# Designing a nanobody against a hemerythrin HHE cation binding region

Target, the hemerythrin HHE cation binding region from Dechloromonas: MNKNLLLGVPNIDHQHRELFRSFQHLLSINSGDESFSEALSRLTIQIHQHFKTEEHYMAGLHMPAAELAEHVLAHTQIIEDLTEIHFETMHGLGVPFEEIIKRVASYVNHHVVEFDLQLKPYIGHRA

Starting nanobody, numbered sequentially along the chain: QVQLQESGGGLVQAGGSLRLSCAASGNTFSLLDLGWYRQAPGKEREFVAAILFGGRTKYADSVKGRFTISRDNAKNTVYLQMNSLKPEDTAVYYCASGFSSYWGQGTQVTVSS

A model of the two together, with the target as the first chain:
Amino acid sequence: MNKNLLLGVPNIDHQHRELFRSFQHLLSINSGDESFSEALSRLTIQIHQHFKTEEHYMAGLHMPAAELAEHVLAHTQIIEDLTEIHFETMHGLGVPFEEIIKRVASYVNHHVVEFDLQLKPYIGHRA
Amino acid sequence: QVQLQESGGGLVQAGGSLRLSCAASGNTFSLLDLGWYRQAPGKEREFVAAILFGGRTKYADSVKGRFTISRDNAKNTVYLQMNSLKPEDTAVYYCASGFSSYWGQGTQVTVSS
């Protein structure tokens, strides 16, 4: 994982590494395989658990209420979109495998780069 | 360990309405969707409606405009309002999470002509 993407919070940084590892596992699964749907489900639950860890940590920061609310809403939208992807996969709606992978990768990278890194200024003031 | 318990089924005349309820209990963390499936005698189980994590709803074409799914997060309960019922809607209705593979025991809905 790129060091410029580390927050400096050991448990959160560890969870980010685990998420990228789980995503690499998802990439190794063939399109249309029953295990792909299960792997996507497990990854989504793992992301949801991670978001709860972040939200708990954020509750202890001196973050403006509006910024915290925006971050929580972004978490909700990511989980919503992933559950919809899973729904489409389960009901055979013909979503291309490459598009699913791109959408999942985009959510993981976007969240780490744009939302989780927004926490860095507040982490430095916790000591 | 999630438990899903359906209620609200029964006998109703064609054109009538019923409201099904599904109460979820236990460790509901993994319930990222919740919805309804149904199975008529001699037929395969089919999707009816679902509500996704953020509140987005999905419906089978056969029930669009007649059925409405809703959720009360404070009660961990999902509802299916079924209006303009037809004999073809006769089935056992199961509350389920397709995402997490949890299923209730089912509730019978019978629509008489």

All structures and binding outcomes here are computational predictions, and none has been measured.

## Round 1: Lys58→Met

Should Lys58→Met be made in CDR2, predicted recognition of the target deteriorates sharply. Methionine still lies against the target's Glu84 and Phe87 but cannot keep lysine's salt bridge to Glu84. The nanobody also shifts and loses contacts elsewhere, so the missing charge may not be the whole explanation.

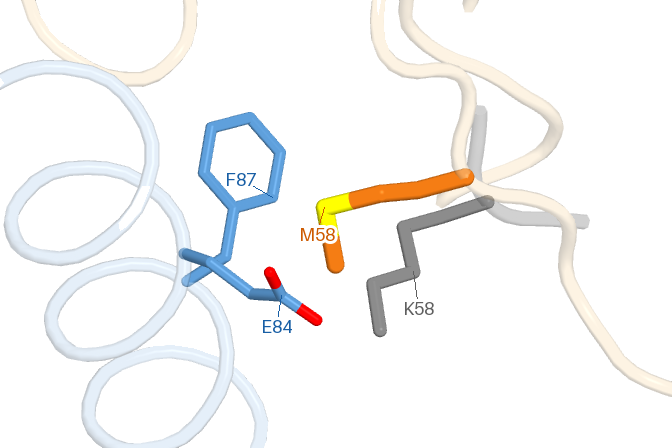
Lys58→Met, with the old side chain gray, the new one orange, and the target's Glu84 and Phe87 blue. These views use one predicted model apiece and draw its polar contacts as dashes; the text follows the consensus of the predictions, so the two can differ.

## Round 2: Leu52→Ile/Phe53→Leu

If Leu52→Ile/Phe53→Leu goes ahead, the running best is predicted to remain by far the better binder. In CDR2, Leu52 touches the target's Glu84, while Phe53 covers its His48, Thr76 and Ile79. The variant cannot be placed reliably on the target, so neither replacement can be singled out.

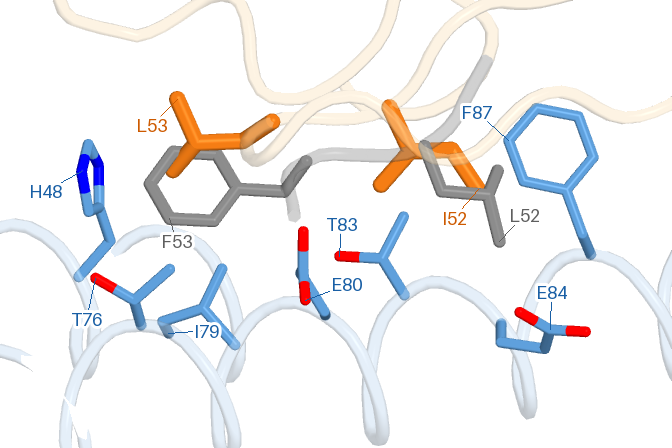
Leu52→Ile/Phe53→Leu with target residues including His48, Thr76, Ile79 and Glu84.

## Round 3: Ser101→Leu

Predicted binding by the Ser101→Leu variant surpasses that of the running best. This CDR3 serine makes no lasting contact, whereas leucine reaches the target's Glu38 and Arg42. Both have nonpolar stems beneath their charged tips, and leucine probably extends the interface by resting on them. The variant becomes the running best.

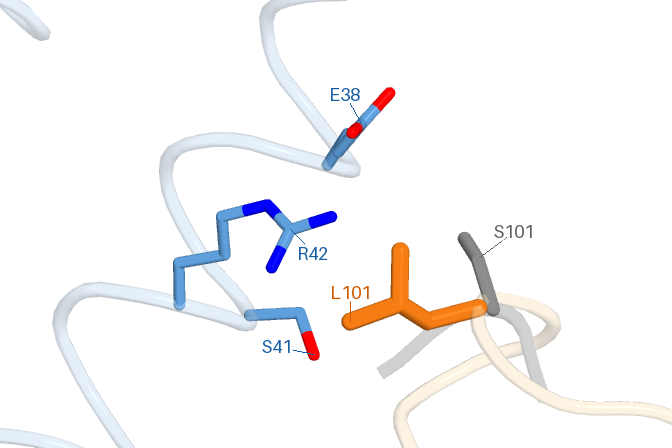
Ser101→Leu beside the target's Glu38, Ser41 and Arg42, with the old binder laid onto the new pose.

## Round 4: Phe99→Pro

Phe99→Pro seems to diminish predicted affinity greatly. In the running best, this CDR3 ring lies against the target's Thr83, His86, Phe87 and Met90. Proline offers just a backbone hydrogen bond to the target's Ser41, likely leaving that largely nonpolar patch poorly covered.

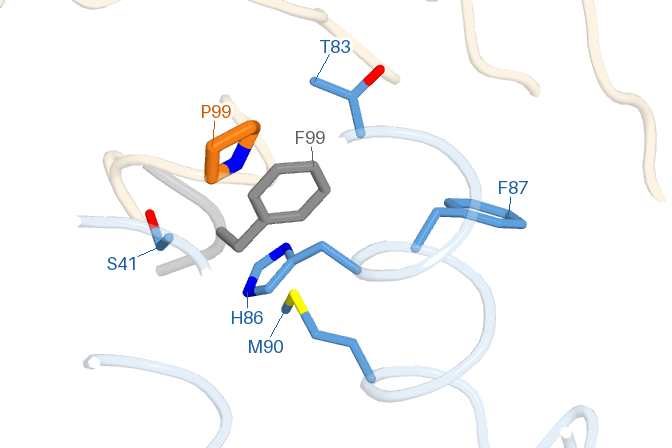
Phe99→Pro with the target's Ser41, Thr83, His86, Phe87 and Met90.

## Round 5: Leu101→Glu

With Leu101→Glu, modelled binding comes out weaker than for the running best. Leucine's packing against the target's Glu38 and Arg42 gives way to a negative charge near Glu38. Repulsion is a plausible cause, along with lost contacts at the nanobody's Leu32.

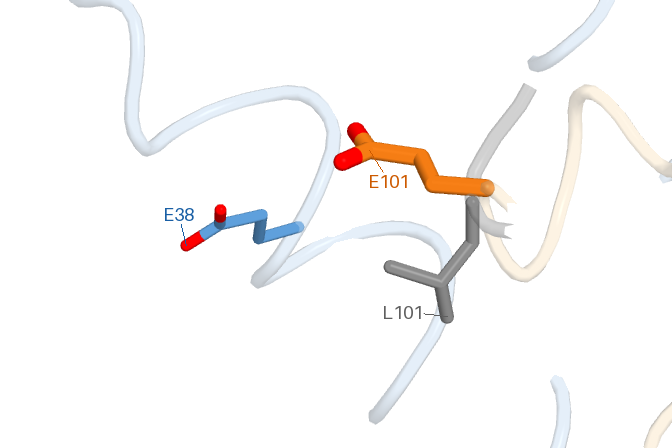
Leu101→Glu near the target's Glu38, with the old binder laid onto the new pose.

## Round 6: Phe29→Trp/Leu52→Tyr

What Phe29→Trp/Leu52→Tyr does to predicted binding is reduce it drastically. In the running best, Phe29 of CDR1 meets the target's Gln49 and Lys52, and Leu52 meets its Phe87. Both replacements add bulk and might crowd the interface, but no dependable pose emerges to show this.

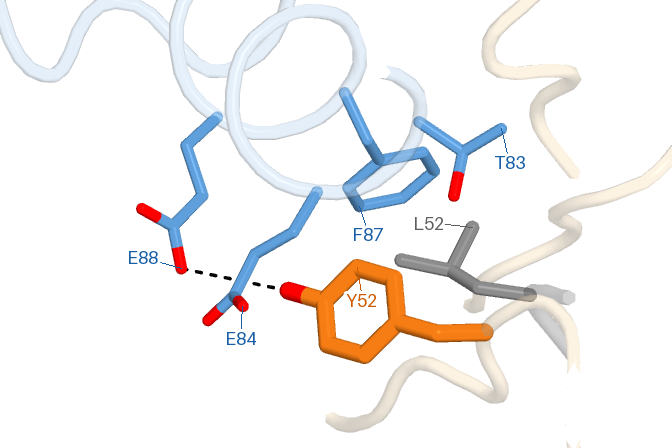
Leu52→Tyr with the target's Thr83, Glu84, Phe87 and Glu88.

## Round 7: Leu52→Tyr/Phe99→Ile

Should Leu52→Tyr/Phe99→Ile be made, predicted recognition falls steeply. Tyrosine keeps the contact with the target's Phe87 and adds Thr83, but isoleucine misses the Phe87 and Met90 that phenylalanine reaches. The smaller side chain at 99 may be responsible, although Tyr52 has now appeared in two much weaker predictions.

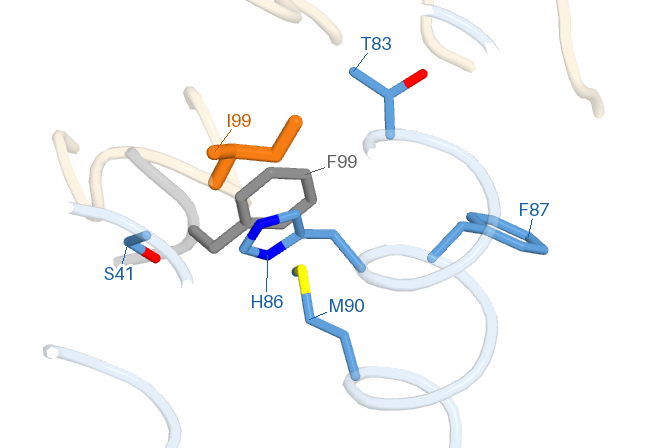
Phe99→Ile with the target's Ser41, Thr83, His86, Phe87 and Met90.

## Round 8: Ser30→Ile

If Ser30→Ile goes ahead, the running best is about matched in predicted binding. Both side chains touch the target's Ile45 from CDR1, so the added hydrocarbon finds no new partner. Serine stays.

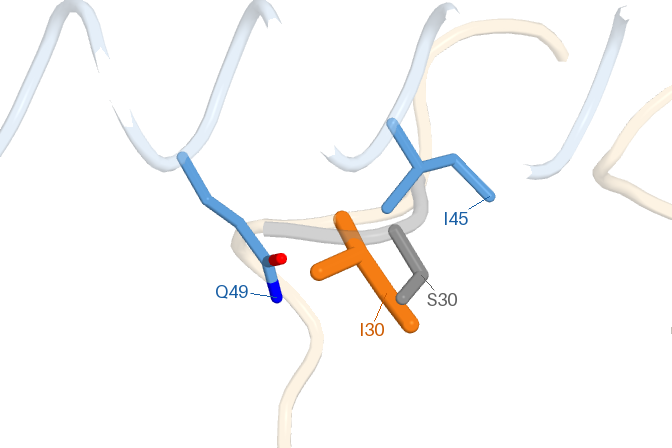
Ser30→Ile beside the target's Ile45 and Gln49.

## Round 9: Asp33→Thr/Gly98→Asn

Computed binding by the Asp33→Thr/Gly98→Asn variant exceeds that of the running best. In CDR1, threonine reaches the target's Thr83, where aspartate has no steady partner. In CDR3, asparagine keeps glycine's backbone hydrogen bond to the target's Ser41 and adds packing on its Ile45. The nanobody's Ser100 also gains a hydrogen bond to the target's Ser37.

Filling unused space and shedding a charge may both help, but the two replacements cannot be credited separately. Both are carried forward.

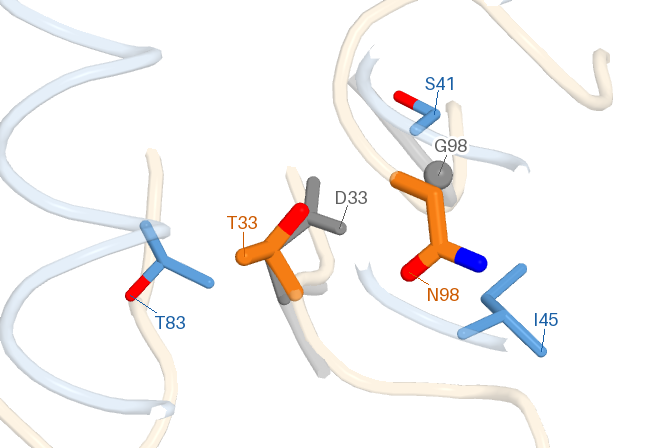
Asp33→Thr/Gly98→Asn with the target's Ser41, Ile45 and Thr83.

## Round 10: Lys58→Asn/Leu101→Asp

Lys58→Asn/Leu101→Asp appears to cut predicted affinity severely. Asparagine still touches the target's Phe87 but forfeits the salt bridge to Glu84. Aspartate trades leucine's packing on the target's Glu38, Ser41 and Arg42 for a hydrogen bond to Ser41. Either could matter, and the result fits round 5 in disfavoring an acid at 101.

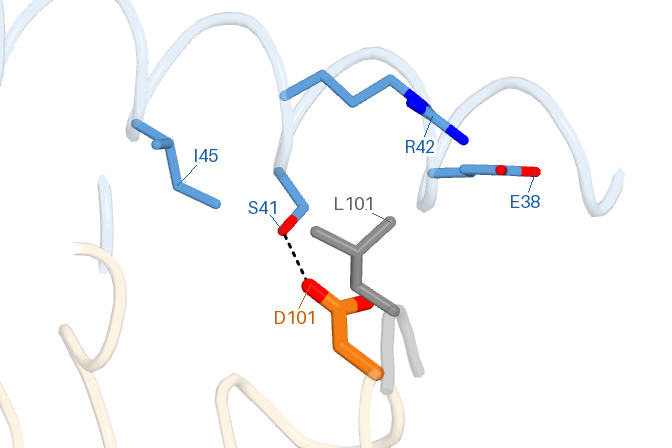
Leu101→Asp with the target's Glu38, Ser41, Arg42 and Ile45.

## Round 11: Phe29→Thr

With Phe29→Thr, predicted binding comes out about equal to the running best. Phenylalanine spans the target's His48, Gln49 and Lys52, while threonine only grazes His48. The ring's contacts therefore seem to contribute little, though Phe29 is retained.

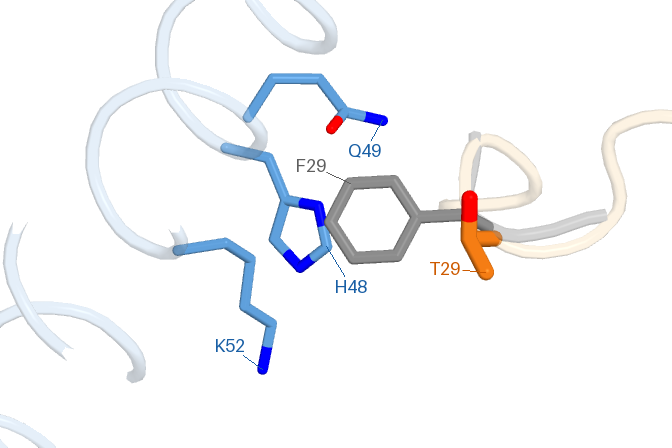
Phe29→Thr with the target's His48, Gln49 and Lys52.

## Round 12: Arg56→Tyr

The modelled effect of Arg56→Tyr is to reduce binding heavily. This CDR2 arginine forms a salt bridge with the target's Glu84. Tyrosine instead leans on the target's Thr83 and Phe87 in a different pose, suggesting that the charge pair helps position the nanobody.

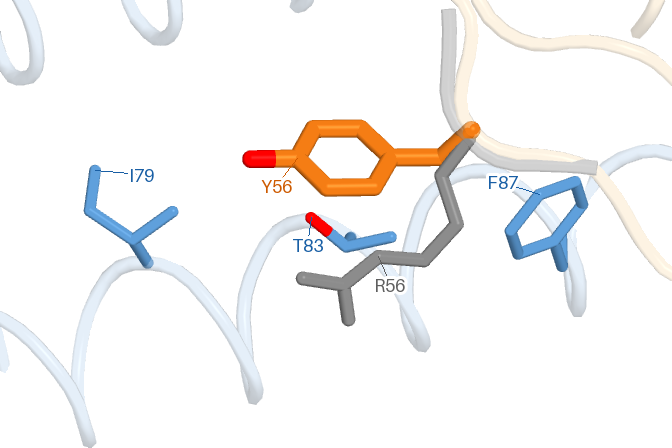
Arg56→Tyr with the target's Ile79, Thr83 and Phe87, the old binder laid onto the new pose.

## Round 13: Ser30→Lys/Leu52→Ile

Should Ser30→Lys/Leu52→Ile be made, recognition is expected to deteriorate. Lysine keeps serine's contact with the target's Ile45, while isoleucine keeps leucine's contact with Glu84 but loses Thr83. The nanobody's Ser100 also loses its hydrogen bond. Isoleucine's earlier branching may fit less well, or the new charge may suit a nonpolar neighbor poorly.

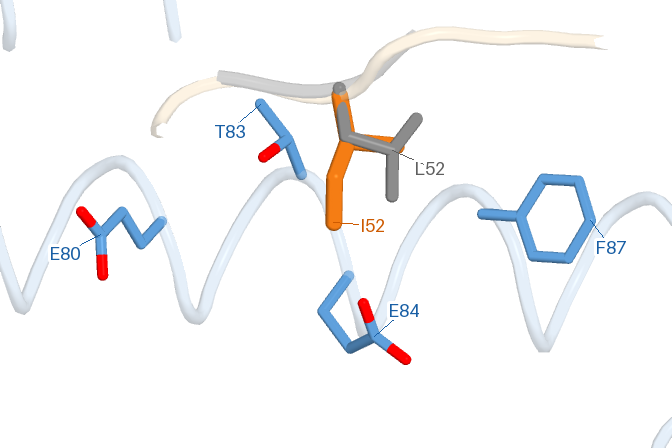
Leu52→Ile with the target's Glu80, Thr83, Glu84 and Phe87.

## Round 14: Leu32→Ser/Ser100→Thr

If Leu32→Ser/Ser100→Thr goes ahead, the running best remains much the stronger predicted binder. Leu32 of CDR1 nestles against the target's Thr44, Ile45 and His48, whereas serine merely brushes Thr83. Threonine at 100 gives up the hydrogen bond to the target's Ser37, and the pose shifts. Losing a hydrophobic anchor is a likely factor, though it is not tested alone.

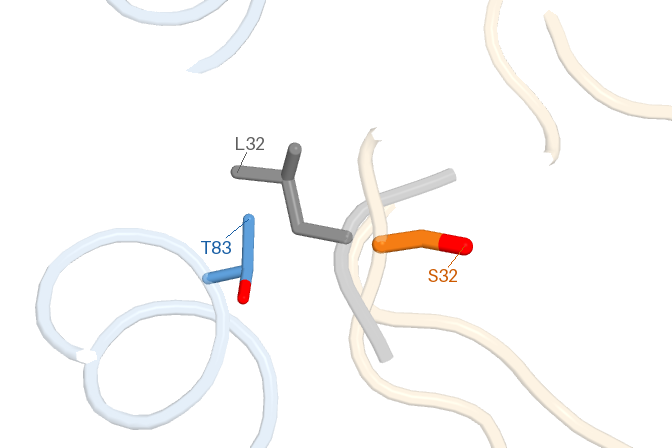
Leu32→Ser near the target's Thr83, with the old binder laid onto the new pose.

## Round 15: Phe29→Tyr/Phe99→Tyr

Predicted binding by the Phe29→Tyr/Phe99→Tyr variant resembles that of the running best. Tyr29 holds on to only the target's Gln49. Tyr99 preserves all of phenylalanine's packing and adds a hydrogen bond to the backbone of the target's Thr83. An aromatic ring seems to be what counts at 99, and neither replacement is kept.

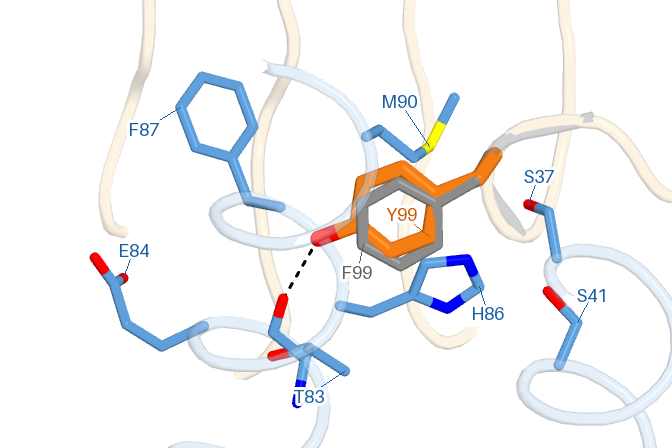
Phe99→Tyr with target residues including Thr83, His86, Phe87 and Met90.

## Round 16: Leu32→Glu/Gly54→Glu

Leu32→Glu/Gly54→Glu seems to lower computed affinity greatly. Both glutamates hydrogen bond to the target's His48, but position 32 loses its packing on Thr44 and His48, and the nanobody's Arg56 loses its salt bridge. Gly54 of CDR2 sits just by the target's Glu80, so an acid may be unwelcome there, as it may be in leucine's nonpolar site.

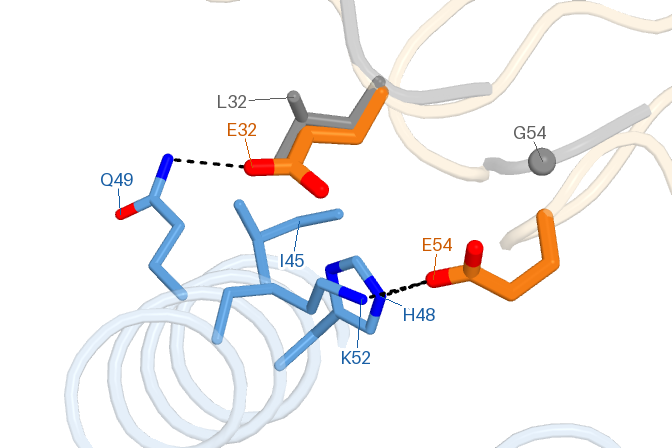
Leu32→Glu/Gly54→Glu with the target's Ile45, His48, Gln49 and Lys52.

## Round 17: Lys58→Leu/Ser100→Asp

With Lys58→Leu/Ser100→Asp, expected binding comes out level with the running best. Leucine keeps the contact with the target's Phe87 without the salt bridge, while aspartate keeps the hydrogen bond to Ser37 and adds contact with Met90. Either the bridge is dispensable here or Asp100 compensates, and the contacts do not explain why methionine fares so differently in round 1. The pair is not adopted.

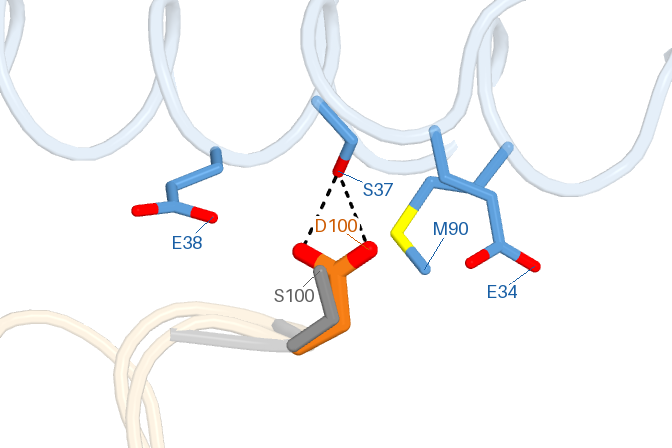
Ser100→Asp with the target's Glu34, Ser37, Glu38 and Met90.

## Round 18: Phe29→Ile

What Phe29→Ile does to predicted binding is essentially nothing. Like threonine, isoleucine skims the target's His48 and gives up Gln49 and Lys52, again suggesting a tolerant position. The running best is unchanged.

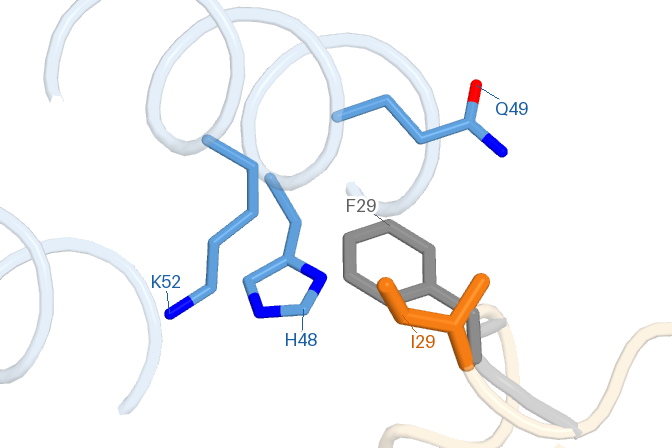
Phe29→Ile with the target's His48, Gln49 and Lys52.

## The final design

The best design overall carries Asp33→Thr/Gly98→Asn/Ser101→Leu. It has a confidently modelled interface and is predicted to bind far better than the starting nanobody.

Final sequence: QVQLQESGGGLVQAGGSLRLSCAASGNTFSLLTLGWYRQAPGKEREFVAAILFGGRTKYADSVKGRFTISRDNAKNTVYLQMNSLKPEDTAVYYCASNFSLYWGQGTQVTVSS

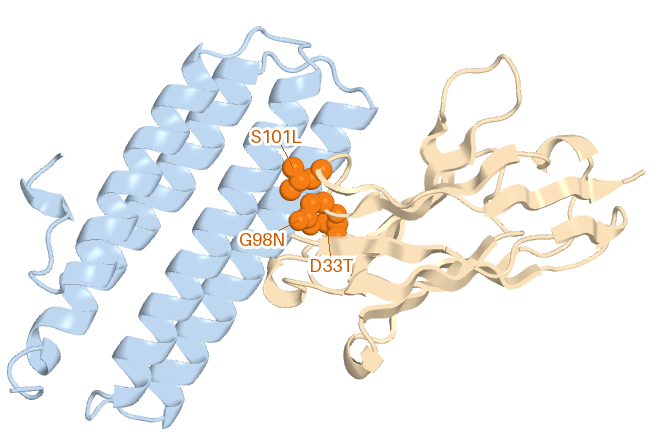
The whole final complex, with the target pale blue, the nanobody pale orange, and side chains that differ from the start as orange spheres.

## What this target wants from a binder

The predictions favor broad nonpolar coverage of the target's helices. They prefer an aromatic ring at binder position 99, against the target's Thr83, His86, Phe87 and Met90, and a positive charge at 56, paired with its Glu84. Leu32, Leu52 and Phe53 also appear worth keeping, though each is only ever replaced together with another residue. Lysine is the safer choice at 58, even if its salt bridge is not always needed.

The predicted gains come from giving underused binder positions uncharged side chains that reach the target: leucine at 101, and threonine at 33 together with asparagine at 98. Position 29 accepts varied side chains, and 30 takes serine or isoleucine equally well.

The predictions argue against shrinking the ring at 99, removing the charge at 56, or placing an acid at 101 near the target's Glu38. Less directly, they disfavor polar residues at 32, an acid at 54, and tyrosine or isoleucine at 52.